Researcher: We are looking at a three-helix minibinder against an actinomycete methylated-DNA--protein-cysteine methyltransferase, a repair enzyme that moves alkyl groups from damaged DNA onto one of its own cysteines. The target sequence is: MTSTITTPATTTSATTTSATTAQWTSIPTPDGTFTVIADDAERVLASGWTDDPEYLTALVHRSIRPATLARTDGLDALRASVESYYAGTFSAIDDVEVRQHSGPFLERAWPVLRTVGPGEPVSYTAFAEMSGAPTAIRGAAAACSRNAAALFVPCHRVLRSDGSLGGFRYGLPIKRSLLVREGYRFD
The starting binder sequence is: SLEDLLDDFRRRFRQFVDDRRAAGLPVTADSMYAFLDRFVASVGDSSVSQDDEDDLIDELEEMEEAL

Predicted complex (target, then binder):
């Protein structure tokens, strides 16, 4: 992560607004409209099942939040990855570049979450252990709830220990749909 | 109030860090989230809403970055 090197010259400010324009596009899916916001290097800044790109922009950490949004028909590689995922090639999203910022724990937890495979969801407890902080259950939950890049950082693959869904920003019906699509069987 | 809660949290976190350093112990993510759990328990779980907890986690992550 190169967060502070890619920001304006003043490095001690806790809050900076990006001067860059991010691009966004929407993709129809069986779970509804999926919107992706990407930076000028086509790294995903935010994504989710909404037709409102401003909602997604608000989820991006202030230090890397784009100043303006531009709708595009481009982002062909990102669109193809989402379409391939829904067509059953679940690994199509694995190598999509994501750019998120937070404190050290959440920034470590998000890459760990990307290692959780389709059909093999983990508990919040297991996710905390995988992230190097086995007692930080609230931290593991925060990594899920504060994830701006849904799907690409697969927070839908974290469940409560009893197998119940827990929470999901875009609603439990979509969380369940993603898990069933990925081969997980609910009892 | 939320500002009173955050002020109390910041004060106790600084004490927590000082105590660990005096004991020669590192401040790790595990210890910081254990501190958060103890803090929430001490003020009463029912007194901390989900929005309050999110604000405490934001504060915790900001203070961790400043260490």
């Amino acid at each position: 992560m190169t967060s502070t090197i890619t920001t304006p010259a003043t490095t001690t400010s806790a809050t900076t607004t990006s001067a860059t324009t991010a691009q966004w596009t929407s993709i129809p899916t069986p779970d509804g409209t999926f919107t992706v916001i990407a930076d000028d290097a086509e790294r995903v800044l935010a994504s989710g099942w909404t037709d409102d790109p401003e909602y997604l922009t608000a989820l991006v950490h202030r230090s890397i939040r784009p100043a303006t949004l531009a709708r595009t028909d481009g982002l062909d590689a990102l669109r193809a990855s989402v379409e391939s995922y829904y067509a059953g090639t679940f690994s199509a999203i694995d190598d999509v570049e994501v750019r998120q910022h937070s404190g050290p724990f959440l920034e470590r937890a998000w890459p760990v979450l990307r290692t959780v495979g389709p059909g093999e969801p983990v508990s919040y407890t297991a996710f905390a252990e995988m992230s190097g902080a086995p007692t930080a259950i609230r931290g593991a939950a925060a990594a899920c709830s504060r994830n701006a890049a849904a799907l690409f950082v697969p927070c839908h693959r974290v469940l409560r220990s009893d197998g119940s869904l827990g929470g999901f920003r875009y609603g439990l019906p979509i969380k369940r749909s993603l898990l069933v699509r990925e081969g997980y069987r609910f009892d | 109030s939320l500002e009173d809660l955050l002020d109390d949290f910041r004060r106790r976190f600084r004490q927590f860090v000082d105590d660990r350093r005096a004991a020669g112990l590192p401040v790790t993510a595990d210890s910081m989230y254990a501190f958060l759990d103890r803090f929430v328990a001490s003020v009463g779980d029912s007194s901390v809403s989900q929005d309050d907890e999110d604000d405490l986690i934001d504060e915790l992550e900001e203070m961790e970055e400043a260490l």
How does the starting design sit?

Modeller: Helices 2 and 3 make the contacts. On helix 2, Asp30 reaches target Ala133 and Thr135, Tyr33 lies against Phe105, Ala136, Arg138 and Gly139, and Asp37 forms a salt bridge with Arg138. On helix 3, Glu53 also pairs with Arg138, Ile57 touches Ala142, Asp58 pairs with Arg146, and Glu61 hydrogen-bonds to the backbone of Gly103. So an acidic binder faces a target surface with several arginines. Every effect on binding we discuss comes from a structure prediction model, not from a laboratory test.

Researcher: The first step is L36M, on helix 2. What does it do?

Modeller: Leu36 rests on the target's Arg138. With methionine there, computed binding stays about level, so the baseline is unchanged. Met36 still covers Arg138, probably because both side chains are nonpolar and similar in size. Elsewhere, Glu61 gains a hydrogen bond to the backbone of Leu106, while Val40 loses its contact with Arg138.

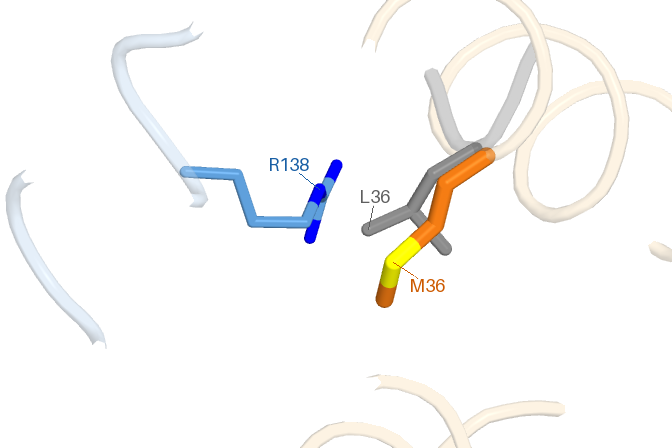
L36M beside target Arg138, with the old side chain in gray, the new one in orange and the target's residue in blue. In every panel, a dashed line is a polar contact in that particular model; the text counts only contacts that most of the models share.

Researcher: Next is a pair, D37N + E64K. One is on helix 2, the other near the end of helix 3.

Modeller: Asp37 holds the salt bridge with Arg138, and Glu64 lies against Pro104. Computed binding goes down with the pair, and the baseline stays. The model gives no reliable placement for the variant, so its new contacts can't be read. Asn37 has no charge to offer Arg138, which may contribute, but the two mutations can't be separated here.

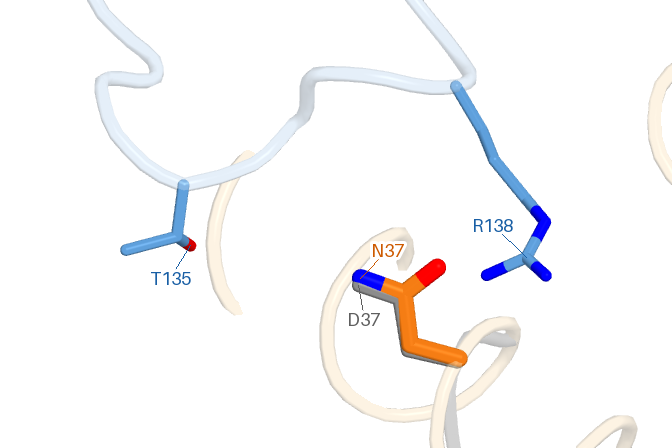
D37N near target Thr135 and Arg138, with the variant laid onto the earlier design's pose.

Researcher: What about D30V, at the start of helix 2?

Modeller: Asp30 packs against Ala133 and hydrogen-bonds to Thr135, through both that residue's backbone and its side chain. Replacing it sends computed binding down, so Asp30 stays in the baseline. The variant's pose is too uncertain to list contacts. The likely reason is that valine's side chain can't hydrogen-bond.

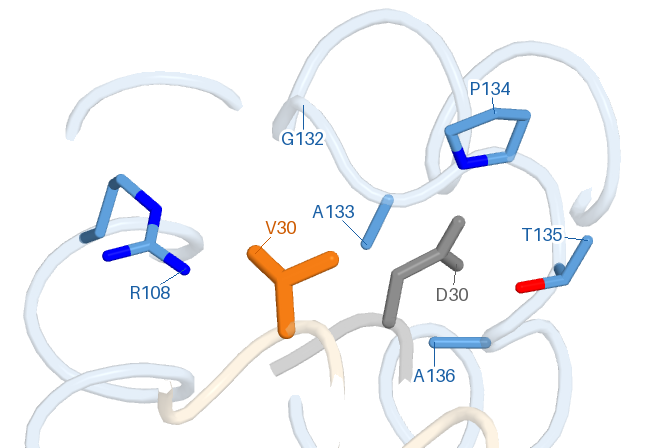
D30V near target Ala133, Pro134, Thr135 and Ala136.

Researcher: Then D54Y, on helix 3. Is that residue doing much?

Modeller: Asp54 only grazes the target's Arg146. Even so, computed binding goes down with tyrosine, and the baseline keeps Asp54. No dependable pose emerges for Tyr54. Losing a negative charge near an arginine is one possible cause, though the contacts don't establish it.

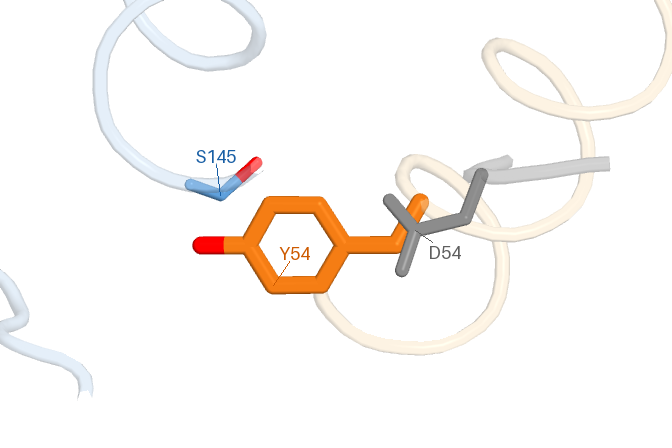
D54Y near target Ser145.

Researcher: A29T puts a slightly larger, polar residue on helix 2. How does it fare?

Modeller: Ala29 sits against Phe105. The threonine leaves computed binding essentially where it was, and the baseline is kept. Thr29 touches Phe105 and also Ala133. Asp30 now packs on Thr135 and hydrogen-bonds to it through its own backbone, and Glu61 bonds to the backbone of Leu106. The contacts don't show why these additions bring no predicted gain.

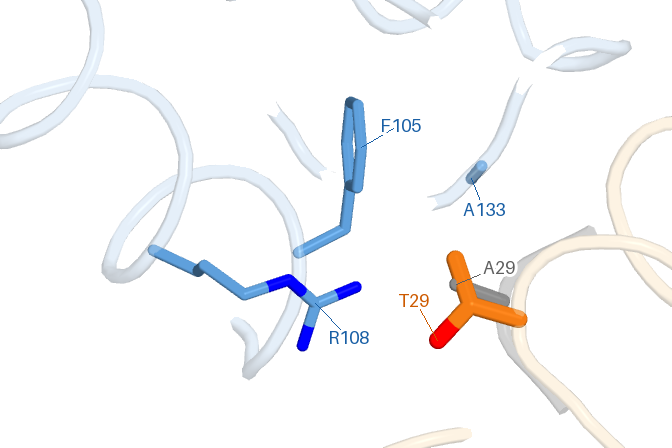
A29T beside target Phe105, Arg108 and Ala133.

Researcher: The next step joins V40Y on helix 2 with E61Q on helix 3.

Modeller: Val40 packs on Arg138. Glu61 touches Leu106 and hydrogen-bonds to the backbone of Gly103. Together the two mutations take computed binding down, leaving the baseline as it was. Neither new side chain can be placed with confidence. Gln61 is close in size to glutamate but uncharged, so lost charge may matter; the pairing hides how much each mutation contributes.

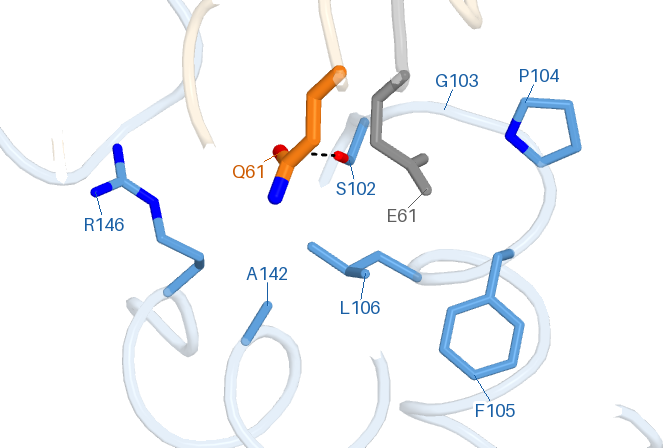
E61Q near target Ser102, Gly103, Phe105 and Leu106.

Researcher: Now D58E + E62D, which lengthens one acid on helix 3 and shortens another.

Modeller: Asp58 pairs with Arg146, while Glu62 has no lasting contact with the target. Here computed binding goes up, and both mutations enter the baseline. Glu58 now forms salt bridges with Arg62 as well as Arg146, and Asp62 lightly touches His61 and Arg62. Asp30 and Glu61 each add a hydrogen bond to the target's backbone, at Ala136 and Leu106, though Val40 loses Arg138. The longer acid at 58 plausibly reaches a second arginine, but the share owed to each mutation is unknown.

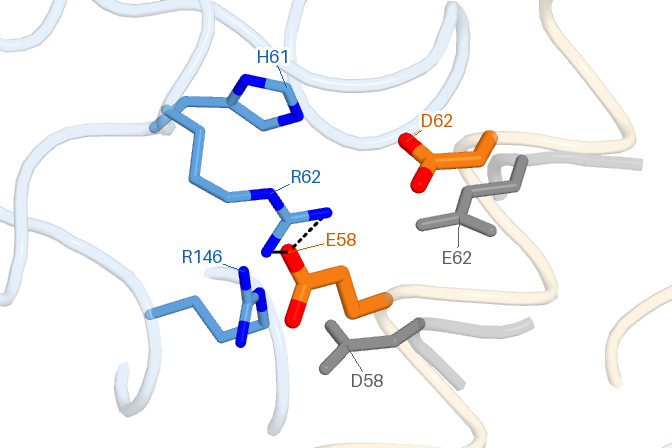
D58E and E62D beside target His61, Arg62 and Arg146.

Researcher: On that new baseline, what does E64K do by itself?

Modeller: Glu64 packs on Pro104 and hydrogen-bonds to the backbone of Phe105. Computed binding barely changes with lysine, so the baseline stands. Lys64 keeps no steady contact, while Glu61 picks up a hydrogen bond to the backbone of Phe105. That new bond may offset what position 64 gives up.

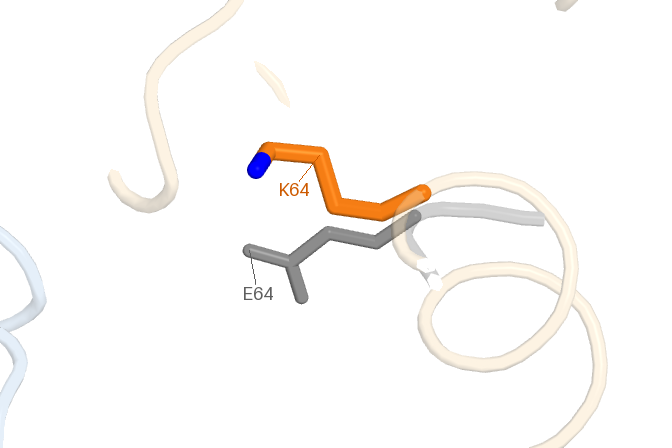
E64K, with the old binder laid onto the new pose; no target residue is close enough to be drawn.

Researcher: E61M swaps a neighbouring acid on helix 3 for a greasy side chain of similar length. What happens?

Modeller: In this baseline Glu61 hydrogen-bonds to Ser102 and to the backbone of Gly103 and Leu106, and it packs on the latter two. Computed binding goes down sharply, and Glu61 is retained. The model finds no trustworthy pose for Met61. Methionine can fill space but can't replace those hydrogen bonds, which is the probable reason.

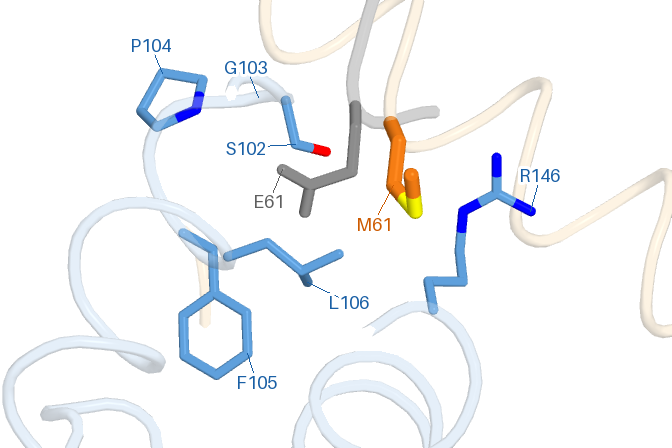
E61M near target Ser102, Gly103, Phe105 and Leu106.

Researcher: And D30V, tried on the baseline that carries D58E + E62D?

Modeller: Asp30 now packs along Ala133, Pro134 and Thr135, with hydrogen bonds to Thr135 and to the backbone of Thr135 and Ala136. Valine brings a steep drop in computed binding, and the baseline keeps the aspartate. Again Val30 can't be placed reliably. The lost polar group is the likely cause, as it was on the starting design.

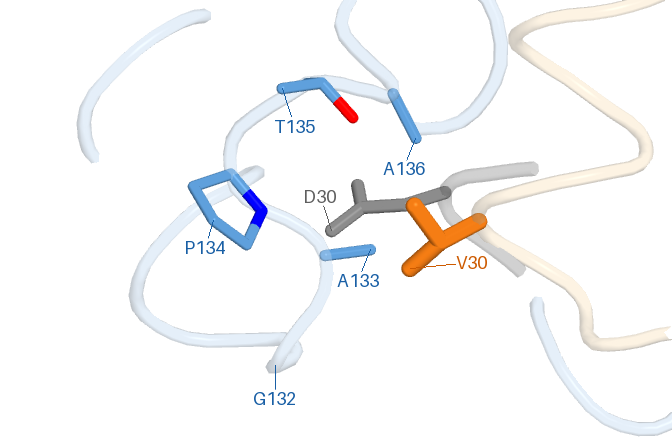
D30V near target Ala133, Pro134, Thr135 and Ala136.

Researcher: Y33W exchanges one aromatic residue for a larger one in the middle of helix 2.

Modeller: Tyr33 spans Phe105, Ala136, Arg138 and Gly139. With tryptophan, computed binding goes up, and Y33W joins the baseline. Trp33 keeps all four contacts and adds Ala142. Its larger aromatic surface probably covers more of this patch.

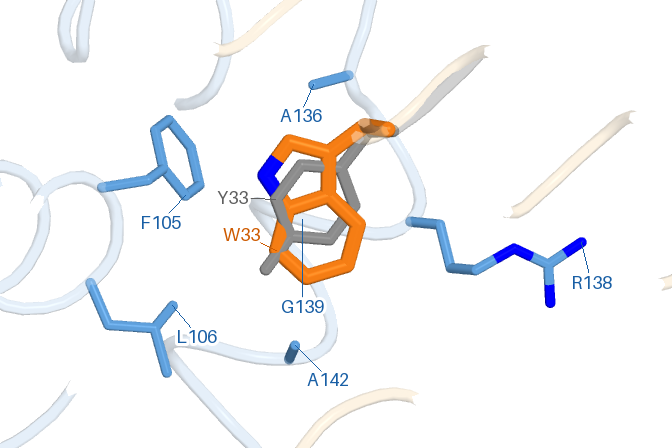
Y33W over target Phe105, Ala136, Arg138, Gly139 and Ala142.

Researcher: With Trp33 in place, how does D54Y behave?

Modeller: Asp54 still has only a faint contact with Arg146. Computed binding goes down, and Asp54 stays. Yet Tyr54 is now placed, packing on Arg146 and hydrogen-bonding to it; Glu58 gains a salt bridge with Arg146, and Asp62 a hydrogen bond to His61. The contacts don't explain the drop. More contacts on paper don't guarantee a better prediction.

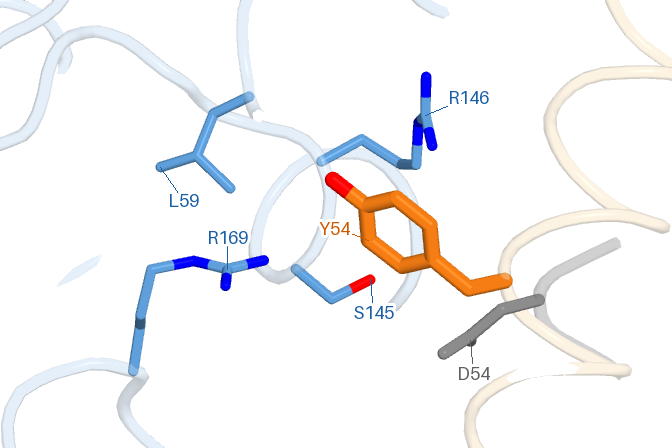
D54Y near target Ser145, Arg146 and Arg169.

Researcher: E64A trims the glutamate near the end of helix 3 to a methyl group. What follows?

Modeller: Glu64 packs on Pro104 and hydrogen-bonds to the backbone of Phe105. Once it is trimmed, computed binding goes up, and E64A is carried forward. Ala64 still packs on Pro104. Nearby, Glu61 now packs on Phe105 and hydrogen-bonds to its backbone, and Glu58 gains a salt bridge with Arg146. A small nonpolar residue seems enough beside the proline, perhaps leaving Glu61 more room.

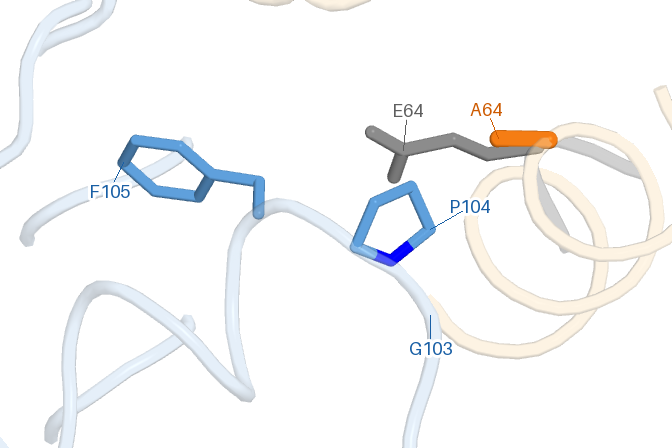
E64A beside target Gly103, Pro104 and Phe105.

Researcher: I57E would add another acid in the middle of helix 3. Does it suit the arginines?

Modeller: Ile57 packs on Ala142 and Arg146. Computed binding falls a long way with glutamate, so the isoleucine remains. Glu57 packs on Leu106 and hydrogen-bonds to Ser102, but its contacts with Ala142 and Arg146 are gone. A charged side chain is probably a poor replacement for a greasy one against Ala142.

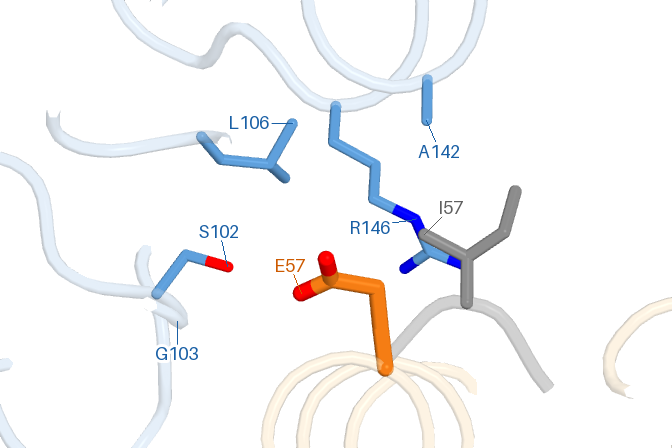
I57E near target Ser102, Leu106, Ala142 and Arg146.

Researcher: V40L makes the side chain near the end of helix 2 a little longer.

Modeller: Val40 just brushes Arg138 in this baseline. Computed binding goes up with leucine, and V40L is kept. Leu40 packs properly on Arg138, most likely because its larger nonpolar side chain covers more of the arginine's carbon chain.

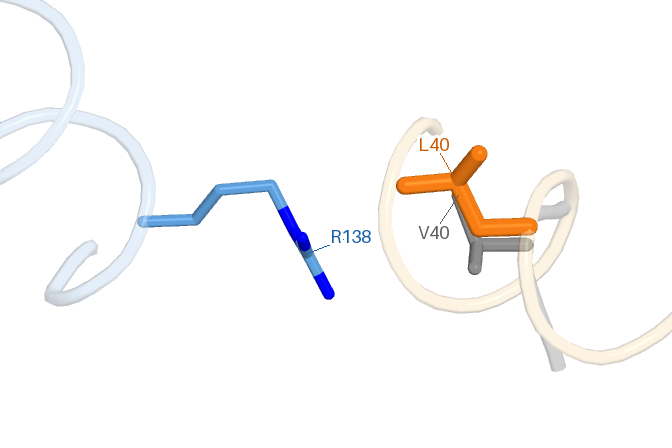
V40L beside target Arg138.

Researcher: Next come L40F + I57V, changing that new leucine and the isoleucine on helix 3 together.

Modeller: Leu40 packs on Arg138; Ile57 packs on Ala142 and Arg146. Computed binding goes down for the pair, and the baseline keeps both original residues. Phe40 and Val57 touch the same target residues as before, so the contact list doesn't account for the loss. Nor can it be assigned to either mutation.

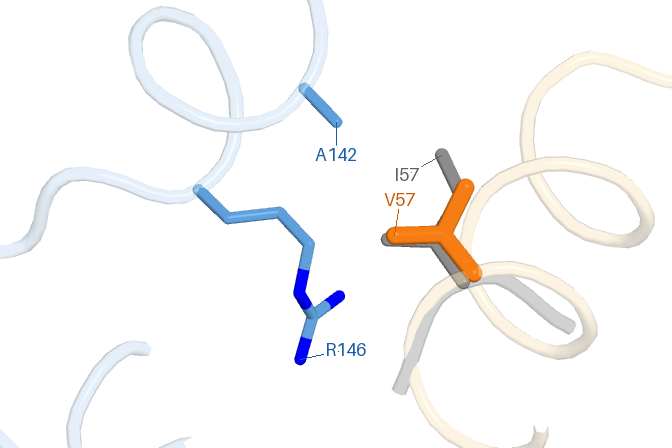
I57V beside target Ala142 and Arg146.

Researcher: And I57E, now that Leu40 is in the baseline?

Modeller: Ile57 has the same contacts, Ala142 and Arg146. The glutamate lowers computed binding here too, and Ile57 stays. This time Glu57 forms a salt bridge with Arg138, a residue that Asp37 and Glu53 already serve. The new charge pair apparently doesn't make up for the lost nonpolar packing.

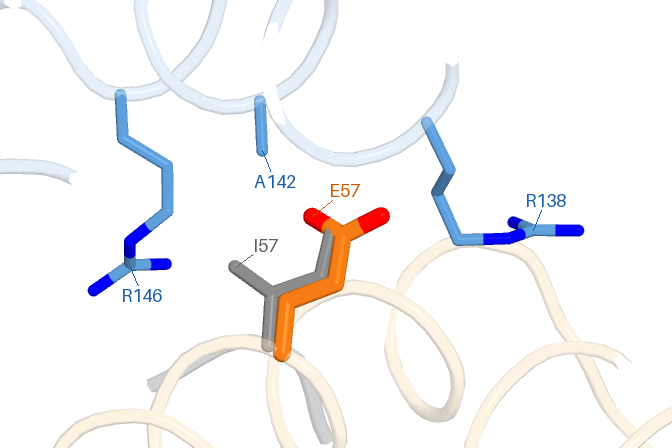
I57E near target Arg138, Ala142 and Arg146.

Researcher: D62R reverses the charge at one of the mutated positions on helix 3. What does the model show?

Modeller: Asp62 hydrogen-bonds to His61 and forms a salt bridge with Arg62. Reversing the charge makes computed binding plunge, and the baseline stays. The whole pose shifts. Arg62 of the binder has no steady contact, Asp51 pairs with the target's Arg62 and Arg65, and Trp33 reaches Leu106, while Asp30 loses Ala133 and its hydrogen bonds to Thr135. Repulsion between the new arginine and the target's Arg62 is the likely trigger.

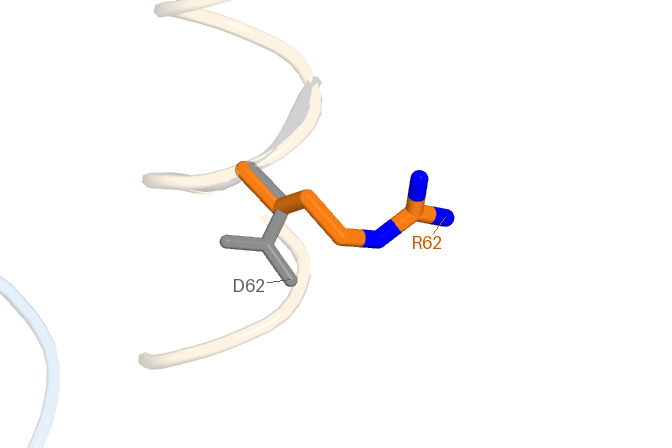
D62R, with the old binder laid onto the new pose; no target residue is close enough to be drawn.

Researcher: Where does that leave the best design?

Modeller: It is the baseline with Y33W + V40L + D58E + E62D + E64A, and its computed binding is far above the starting design's. The sequence is: SLEDLLDDFRRRFRQFVDDRRAAGLPVTADSMWAFLDRFLASVGDSSVSQDDEDDLIEELEDMAEAL

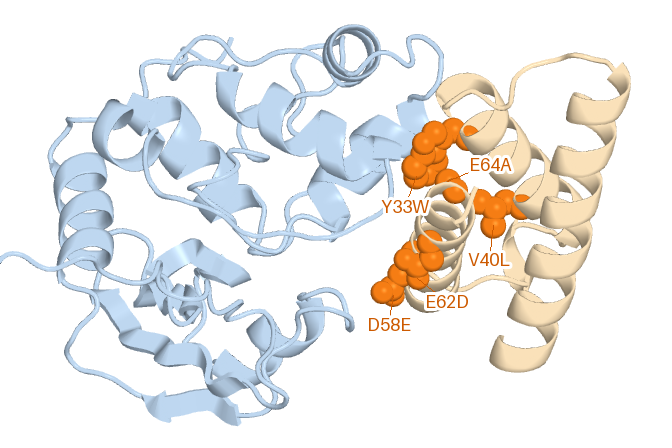
The whole final complex, target in pale blue and binder in pale orange, with the side chains that differ from the start as orange spheres.

Researcher: So what does this target want from a binder?

Modeller: The predictions favor acids placed where they meet particular partners. Asp30 serves the 133–136 loop, and valine fails there on both baselines tested. Glu61 serves Ser102 and the backbone from Gly103 to Leu106; methionine is strongly disfavored, and glutamine was seen only in a losing pair. Glu58 and Asp62 face Arg62 and Arg146, with His61 nearby. They were gained together, so their separate value is open, but a positive charge at 62 looks harmful. Asp37 pairs with Arg138, though its only test was also in a pair.

Between those acids, the predictions favor nonpolar cover. Position 33 favors a broad aromatic, with tryptophan above tyrosine. Position 40 favors leucine over valine, while the larger aromatics there appeared only in losing pairs. Position 36 accepts leucine or methionine. Position 57 favors isoleucine over glutamate, even when the glutamate finds an arginine. At 64, beside Pro104, small alanine is favored over glutamate, and lysine alone makes little difference.

Two cautions remain. Tyrosine at 54 is disfavored on both baselines, even when it gains contacts, so a longer contact list isn't proof of a better design. And whether any of these designs really binds is still unknown.